Side-chain edits in a nanobody designed against RsfS

The target is the bacterial ribosomal silencing factor RsfS.

Target sequence: MPQDVEKLVNLVEEAAEEKKANDITILDVGKVSVVADYFVIASGGSRTQVYAIADNIMEKMKEAGYDLLHREGYNEGVWVLLDYGDIVVHIFQPEERSFYNLERLWSHAPRAGNNSPDNNVDNEL

Starting nanobody, numbered sequentially along the chain: QVQLQESGGGLVQAGGSLRLSCTTSGFSLDLTAISWFRQAPGEEREFVGEILVDLGNTRYADSVKGRFTISRDNAKNTFYLQMNSLKTEDTAVYYCARRHIFRVSPYDPSGADPWGQGTQVTVSS

Backbone model:
Amino acid sequence: MPQDVEKLVNLVEEAAEEKKANDITILDVGKVSVVADYFVIASGGSRTQVYAIADNIMEKMKEAGYDLLHREGYNEGVWVLLDYGDIVVHIFQPEERSFYNLERLWSHAPRAGNNSPDNNVDNEL
Amino acid sequence: QVQLQESGGGLVQAGGSLRLSCTTSGFSLDLTAISWFRQAPGEEREFVGEILVDLGNTRYADSVKGRFTISRDNAKNTFYLQMNSLKTEDTAVYYCARRHIFRVSPYDPSGADPWGQGTQVTVSS
Repeated sequence: MPQDVEKLVNLVEEAAEEKKANDITILDVGKVSVVADYFVIASGGSRTQVYAIADNIMEKMKEAGYDLLHREGYNEGVWVLLDYGDIVVHIFQPEERSFYNLERLWSHAPRAGNNSPDNNVDNEL
Repeated sequence: QVQLQESGGGLVQAGGSLRLSCTTSGFSLDLTAISWFRQAPGEEREFVGEILVDLGNTRYADSVKGRFTISRDNAKNTFYLQMNSLKTEDTAVYYCARRHIFRVSPYDPSGADPWGQGTQVTVSS
């Protein structure tokens, strides 16, 4: 993972964890997608928690100088998409996450785990 | 070059059935949904349902749930909309379109490309 992308992913992960997001997964989709290089996928158990996760990510990214390019699904709070260019953040309620199952669709995409030393490169998304 | 082509529309009595076809060519179906929309005179295009091509999962608008079914013929890259128990309010031009699965709102027609030219369904009482 390029160093500047790694900083973006770490910032998003930290912001999501502050709001107790579940099942944070990073997918390296650059080889199988023309949209972005990485997806960051997280779950919130309710609309209120999805808002809190999304709001904190947007606040932290804005403070760090990263522009939001596109946002979808915010008002519904079931699946929120935050497009930052090289990465796209997906915040789901659990049923919607299961329906789209992005991890299975990109099952050949390498997982990336920026929070860990060498031994987590092979397993964390 | 025609990338999606709907067929199978026509006149049918209320309570009857029709099967629409959407034949695709000239684009990849990887990481896509095939979505059906309809447009009644004087109204905006309305989401009907979709199939996630890779996973086979389907979802439907509440107004058609239980009456309409989407399926795929893998051998021909053809998708079907089976419409049962038709009502006069189902009268519309029906379109199929490709949607990238990362578009959060399947209900927003602006996220779909390409589109078919449409096929008329008329349900008489």

All structures and effects described here come from computation, not from experiment.

1. The first design changes the binder's valine 104 to tyrosine, in CDR3, and predicted binding is weaker than for the starting nanobody, which remains the baseline. Valine rests against Glu72, Trp79 and Leu81, all on strands of the target. With tyrosine, the binder cannot be placed reliably, so its new contacts are unknown. A large ring with a polar tip may fit poorly where a compact, branched side chain sits.

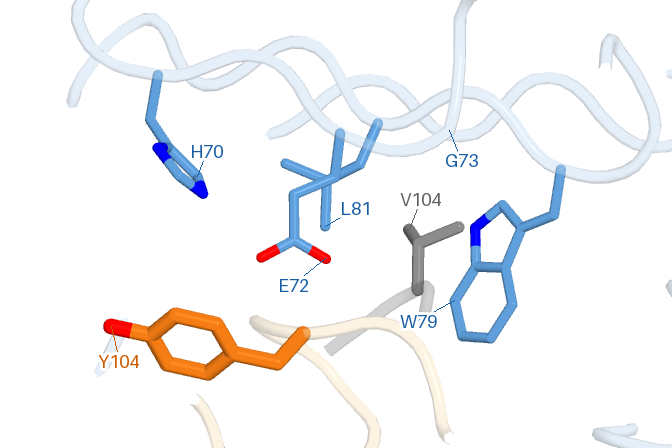
Valine 104 to tyrosine, overlaid on the baseline pose, with the old side chain in gray, the new one in orange and target residues His70, Glu72, Gly73, Trp79 and Leu81 in blue. Throughout, dashed lines are the polar contacts of just the one model drawn; the discussion ignores those that don't recur across predictions.

2. Changing leucine 55 to threonine, in CDR2, makes the modelled interaction weaker, and the edit is dropped. Leucine lies against the target's helical residues Arg104 and Leu105, while the threonine design has no dependable bound structure. Threonine is shorter and more polar, so it probably covers less of the hydrocarbon surface that these two side chains offer.

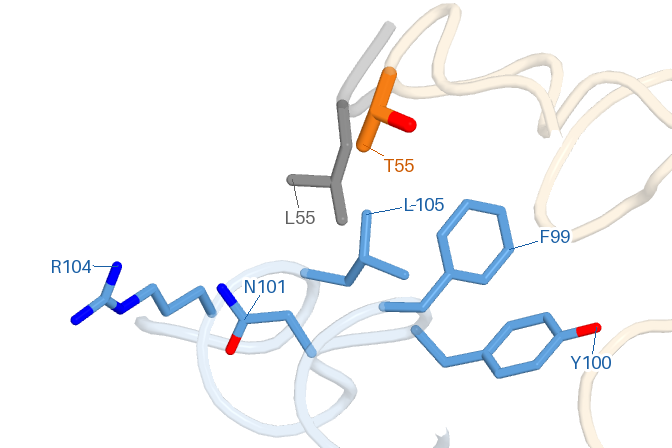
Leucine 55 to threonine, with target residues Phe99, Tyr100, Asn101, Arg104 and Leu105.

3. With glycine 111 to asparagine, in CDR3, predicted binding is much stronger, and this design becomes the baseline. Neither residue keeps up a contact with the target. Elsewhere, the binder's Phe102 gains a contact with target Trp79, and the binder's Glu50 loses its hydrogen bond to target Tyr100. These changes do not clearly explain so large a gain. Asparagine allows less backbone freedom than glycine, so it may help the loop hold a useful shape.

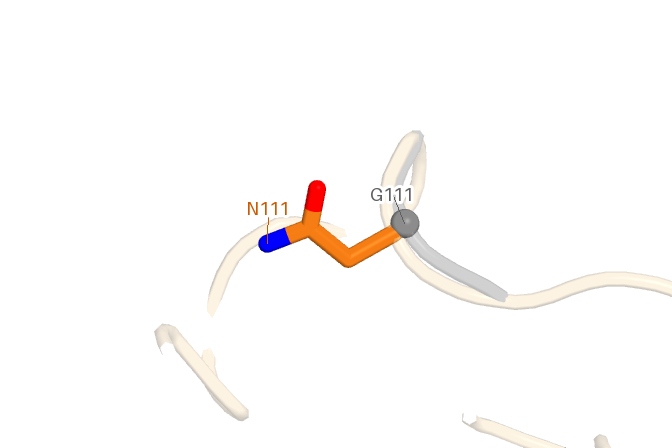
Glycine 111 to asparagine, with the earlier binder overlaid on the new pose and no target residue near enough to draw.

4. The edit of valine 104 to glycine is computed to be strongly unfavorable, so the baseline keeps valine. Glycine removes the whole side chain that meets the target's Glu72, Trp79 and Leu81, and the binder's placement becomes uncertain. Lost nonpolar contact is a likely cost, and a more flexible CDR3 may add to it.

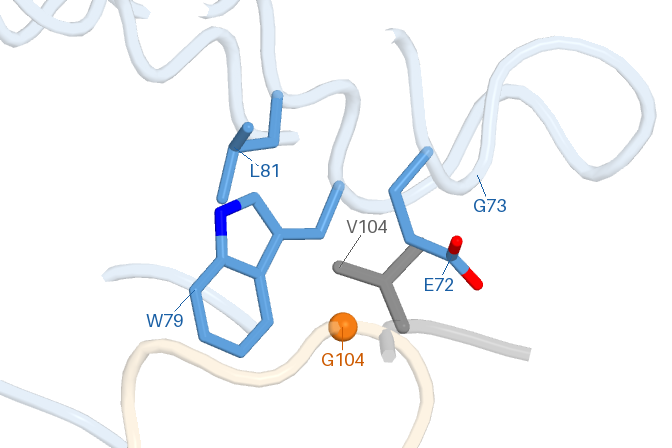
Valine 104 to glycine, with target residues Glu72, Gly73, Trp79 and Leu81.

5. Back in CDR2, leucine 55 to phenylalanine leaves predicted binding about the same, and leucine stays. In the current baseline, leucine touches the target's Asn101, Arg104 and Leu105. The ring keeps the contacts with Arg104 and Leu105 but not Asn101, and the binder's Arg59 no longer lies against target Tyr100. Taken with the threonine result, this suggests that the position needs a sizeable hydrophobic group, either aliphatic or aromatic.

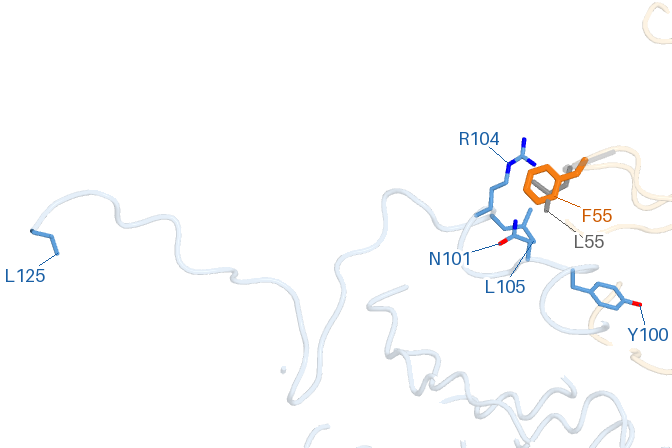
Leucine 55 to phenylalanine, with target residues including Tyr100, Asn101, Arg104 and Leu105.

6. When the edit is arginine 59 to isoleucine, also in CDR2, the modelled interaction gets much weaker, and the baseline stands. Arginine does several jobs on a target helix: it forms a salt bridge with Glu96, lies against Phe99 and Tyr100, and hydrogen-bonds to Tyr100. The isoleucine design yields no trustworthy complex. Its shorter, uncharged side chain can supply neither polar interaction, which plausibly accounts for the loss.

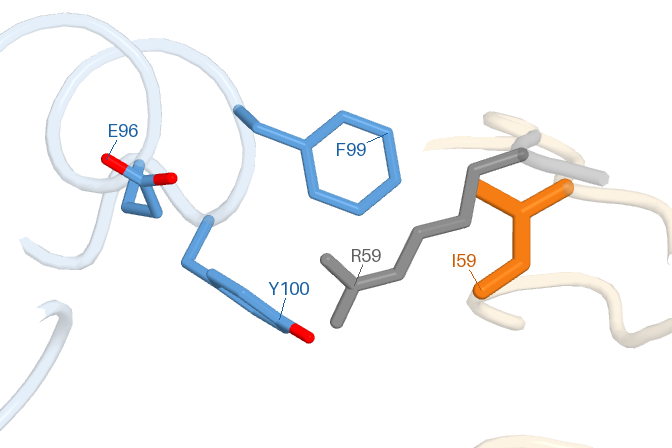
Arginine 59 to isoleucine, with target residues Glu96, Phe99 and Tyr100.

7. Changing valine 104 to arginine makes predicted binding much weaker, and the edit is not kept. Valine's target neighbors include the acidic Glu72, but also the hydrophobic Trp79 and Leu81. No reliable bound arrangement emerges for arginine. A long, charged side chain is probably hard to accommodate here, even with an opposite charge nearby.

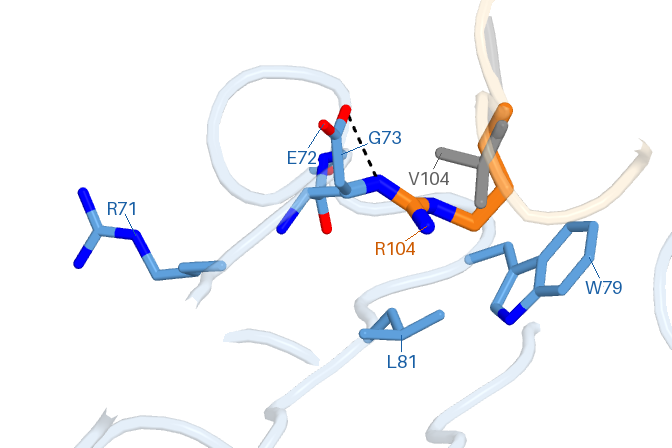
Valine 104 to arginine, with target residues Arg71, Glu72, Gly73, Trp79 and Leu81.

8. In CDR3, isoleucine 101 to proline is computed to be highly unfavorable, so isoleucine remains. In the baseline it sits against the target's Tyr100, whereas the position of the proline design on the target is unresolved. Proline has less reach, restricts the backbone and lacks an amide hydrogen. It could therefore both weaken this contact and distort the stretch carrying the binder's Phe102, Arg103 and Val104.

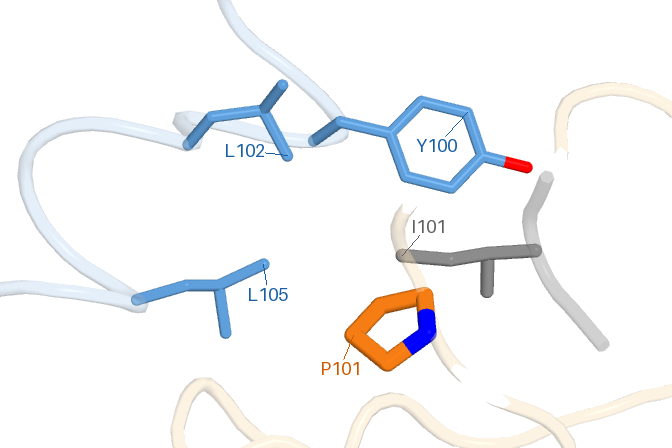
Isoleucine 101 to proline, with target residues Tyr100, Leu102 and Leu105.

9. Further along CDR3, serine 105 to asparagine makes the modelled interaction stronger, and the edit joins Asn111 in a new baseline. Serine only grazes Glu76, a helical residue of the target. Asparagine rests against it and forms a hydrogen bond. Its amide extends further than the serine hydroxyl and is a good donor for an acidic partner, so the gain probably comes from that better reach.

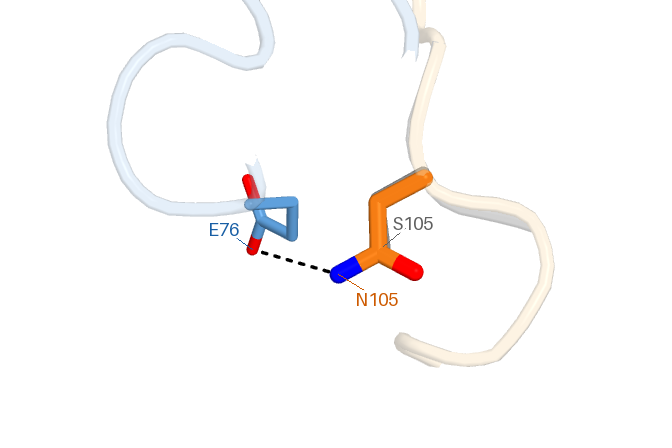
Serine 105 to asparagine, with target residue Glu76.

10. With valine 104 to alanine, predicted binding is weaker, and the baseline is unchanged. Alanine still touches the target's Trp79 but no longer reaches Glu72 or Leu81. Both residues are nonpolar, so the difference is likely one of size and shape: valine's branches span a patch that a single methyl group cannot cover.

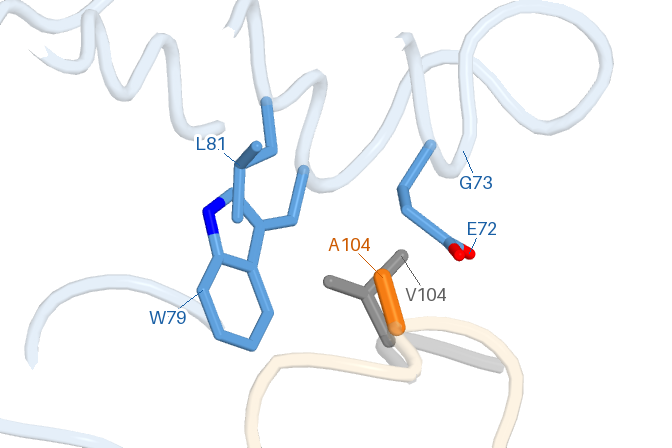
Valine 104 to alanine, with target residues Glu72, Gly73, Trp79 and Leu81.

11. This design changes valine 104 to glycine on the baseline that now carries Asn105, and the modelled interaction gets much weaker. Valine is kept, along with its contacts to the target's Glu72, Trp79 and Leu81. As before, the glycine design cannot be positioned with any certainty. The hydrogen bond available next door apparently cannot make up for the missing side chain.

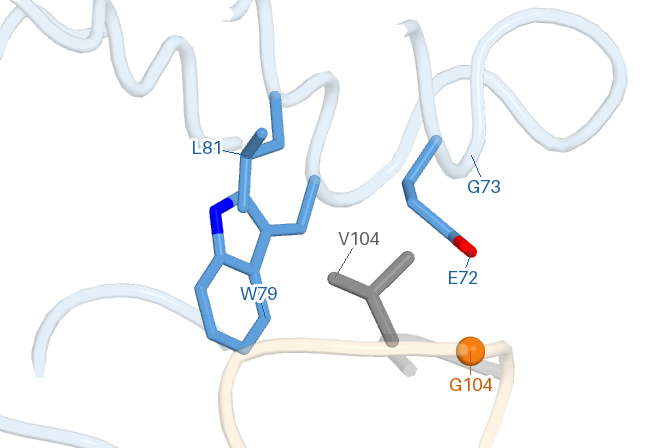
Valine 104 to glycine, overlaid on the baseline pose, with target residues Glu72, Gly73, Trp79 and Leu81.

12. The edit of asparagine 105 to aspartate is computed to be roughly neutral, and asparagine stays. The hydrogen bond to the target's Glu76 disappears, and a negative charge now sits close to that acidic side chain. This would ordinarily be expected to carry a cost, so the contacts do not explain the result. It is also a reason for caution in crediting asparagine's advantage over serine to the hydrogen bond alone.

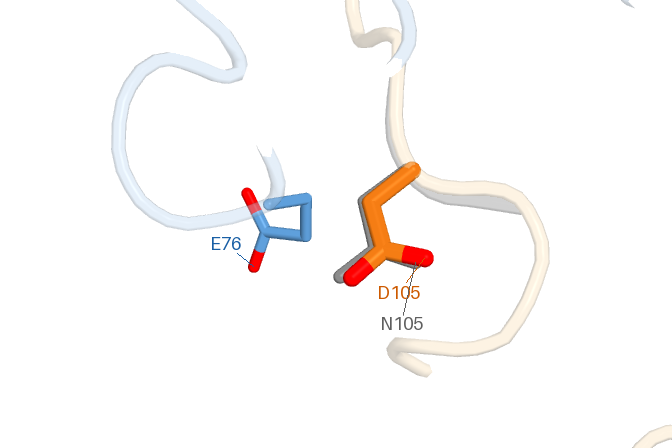
Asparagine 105 to aspartate, with target residue Glu76.

13. Changing glutamate 50 to leucine, in CDR2, makes predicted binding much weaker, and the edit is set aside. In the baseline, glutamate only brushes the target's Phe99 and Tyr100, and the leucine design gives no dependable complex for comparison. Such light contact does not account for so large a loss. Glutamate may help organize nearby binder side chains, a polar role that leucine could not fill.

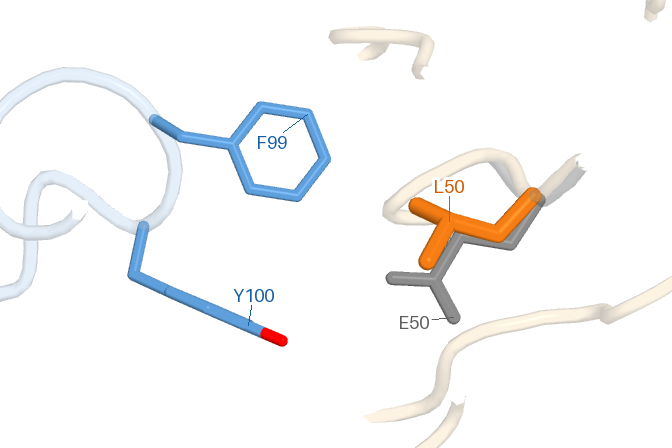
Glutamate 50 to leucine, overlaid on the baseline pose, with target residues Phe99 and Tyr100.

14. With isoleucine 101 to leucine, the modelled interaction gets weaker, so the baseline retains isoleucine. Both side chains lie against the target's Tyr100, and the contacts alone do not distinguish them. The two are isomers, but isoleucine branches closer to the backbone. Its shape may fit the ring better or support the loop's conformation, which would also be consistent with the proline result.

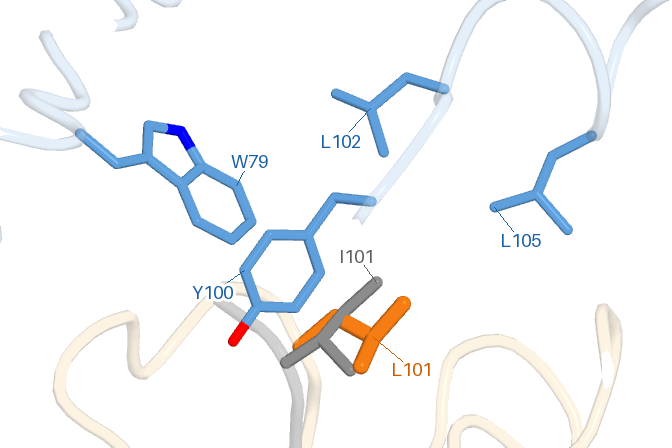
Isoleucine 101 to leucine, with target residues Trp79, Tyr100, Leu102 and Leu105.

15. Editing valine 104 to methionine is computed to be unfavorable, and valine stays. Methionine reaches the same target residues, Glu72, Trp79 and Leu81, but its neighbors' contacts change. The binder's Ile101 gains a contact with target Trp79, while its Phe102 loses target Phe39 and its Arg103 loses the salt bridge to target Glu72. The longer side chain seems to fit only at the expense of the surrounding loop.

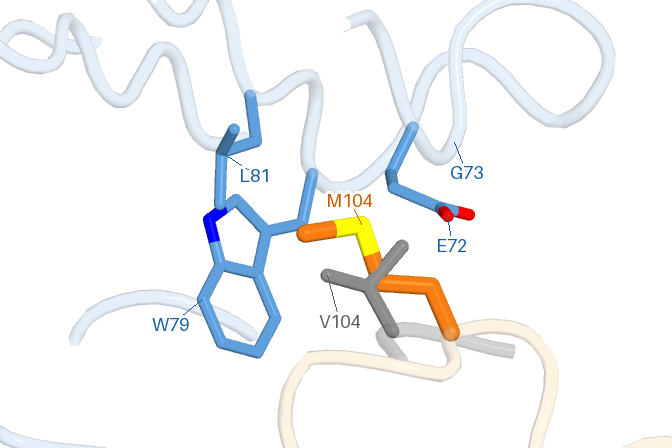
Valine 104 to methionine, with target residues Glu72, Gly73, Trp79 and Leu81.

16. In CDR2, aspartate 54 to isoleucine leaves the modelled interaction essentially unchanged, and the edit is not carried forward. Either residue rests against the target's Leu105. A hydrophobic side chain might seem the better partner for leucine, but this contact appears insensitive to the difference, perhaps because it remains partly exposed to water.

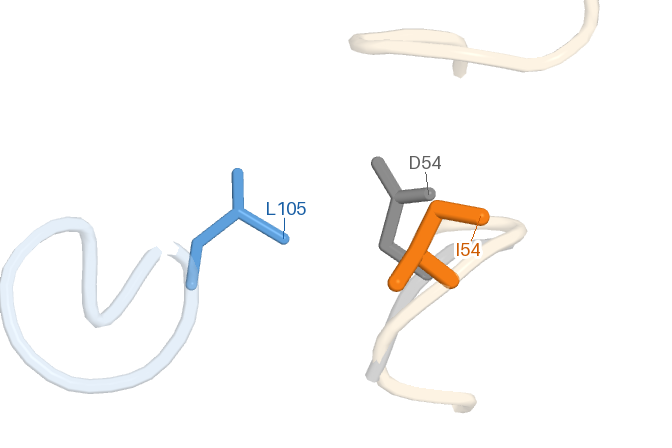
Aspartate 54 to isoleucine, with target residue Leu105.

17. After the CDR2 edit of threonine 58 to alanine, predicted binding is about the same, and threonine remains. Both residues make only glancing contact with the target's Phe99. Threonine's hydroxyl and methyl groups therefore seem to add little, even though the adjacent binder residues Asn57 and Arg59 engage the target closely.

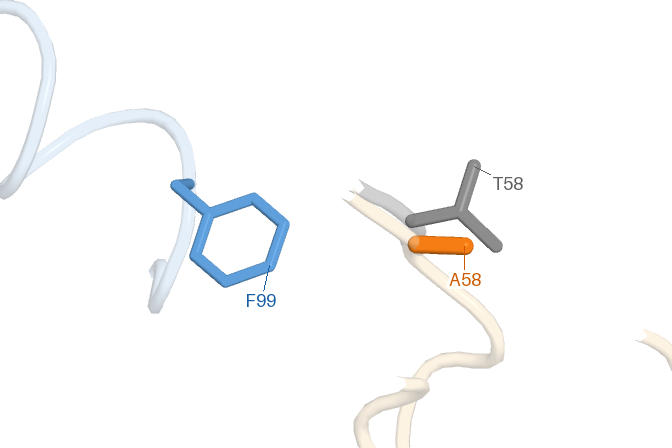
Threonine 58 to alanine, with target residue Phe99.

The best design overall is design 9, which combines glycine 111 to asparagine with serine 105 to asparagine. Its predicted binding is much stronger than that of the starting nanobody, and its interface is modelled with confidence.

Final sequence: QVQLQESGGGLVQAGGSLRLSCTTSGFSLDLTAISWFRQAPGEEREFVGEILVDLGNTRYADSVKGRFTISRDNAKNTFYLQMNSLKTEDTAVYYCARRHIFRVNPYDPSNADPWGQGTQVTVSS

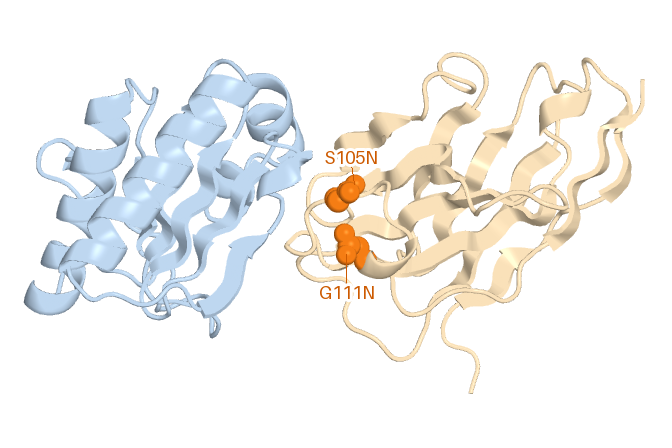
The whole final complex, with the target in pale blue, the binder in pale orange and the side chains that differ from the start, Asn105 and Asn111, as orange spheres.

Against RsfS, the predictions favor a binder that covers both the strand surface around Trp79 and the helical surface around Phe99 and Tyr100. On the strands, binder position 104 does best with compact, branched, nonpolar valine against target Glu72, Trp79 and Leu81. Beside it, the binder's Phe102 meets target Phe39, Trp79, Leu81 and His90, and its Arg103 pairs with target Glu72, although no edit tests these two positions.

On the helices, the predictions favor arginine at binder position 59 for target Glu96, Phe99 and Tyr100, isoleucine at 101 for target Tyr100, and leucine or phenylalanine at 55 for target Arg104 and Leu105. The binder's Leu31 and Leu52 add nonpolar contacts, and its Asn57 and Arg99 add hydrogen bonds, all likewise untested. Asparagine is favored over serine at binder position 105, beside target Glu76, with aspartate doing about as well. The binder's Asn111 and Glu50 are preferred despite little or no direct contact, while its positions 54 and 58 tolerate the edits tried.

The binder edits to avoid, according to these predictions, are shrinking or enlarging Val104, putting a small polar residue at 55, replacing Ile101 with proline or even leucine, and exchanging the charged Arg59 or Glu50 for an aliphatic side chain.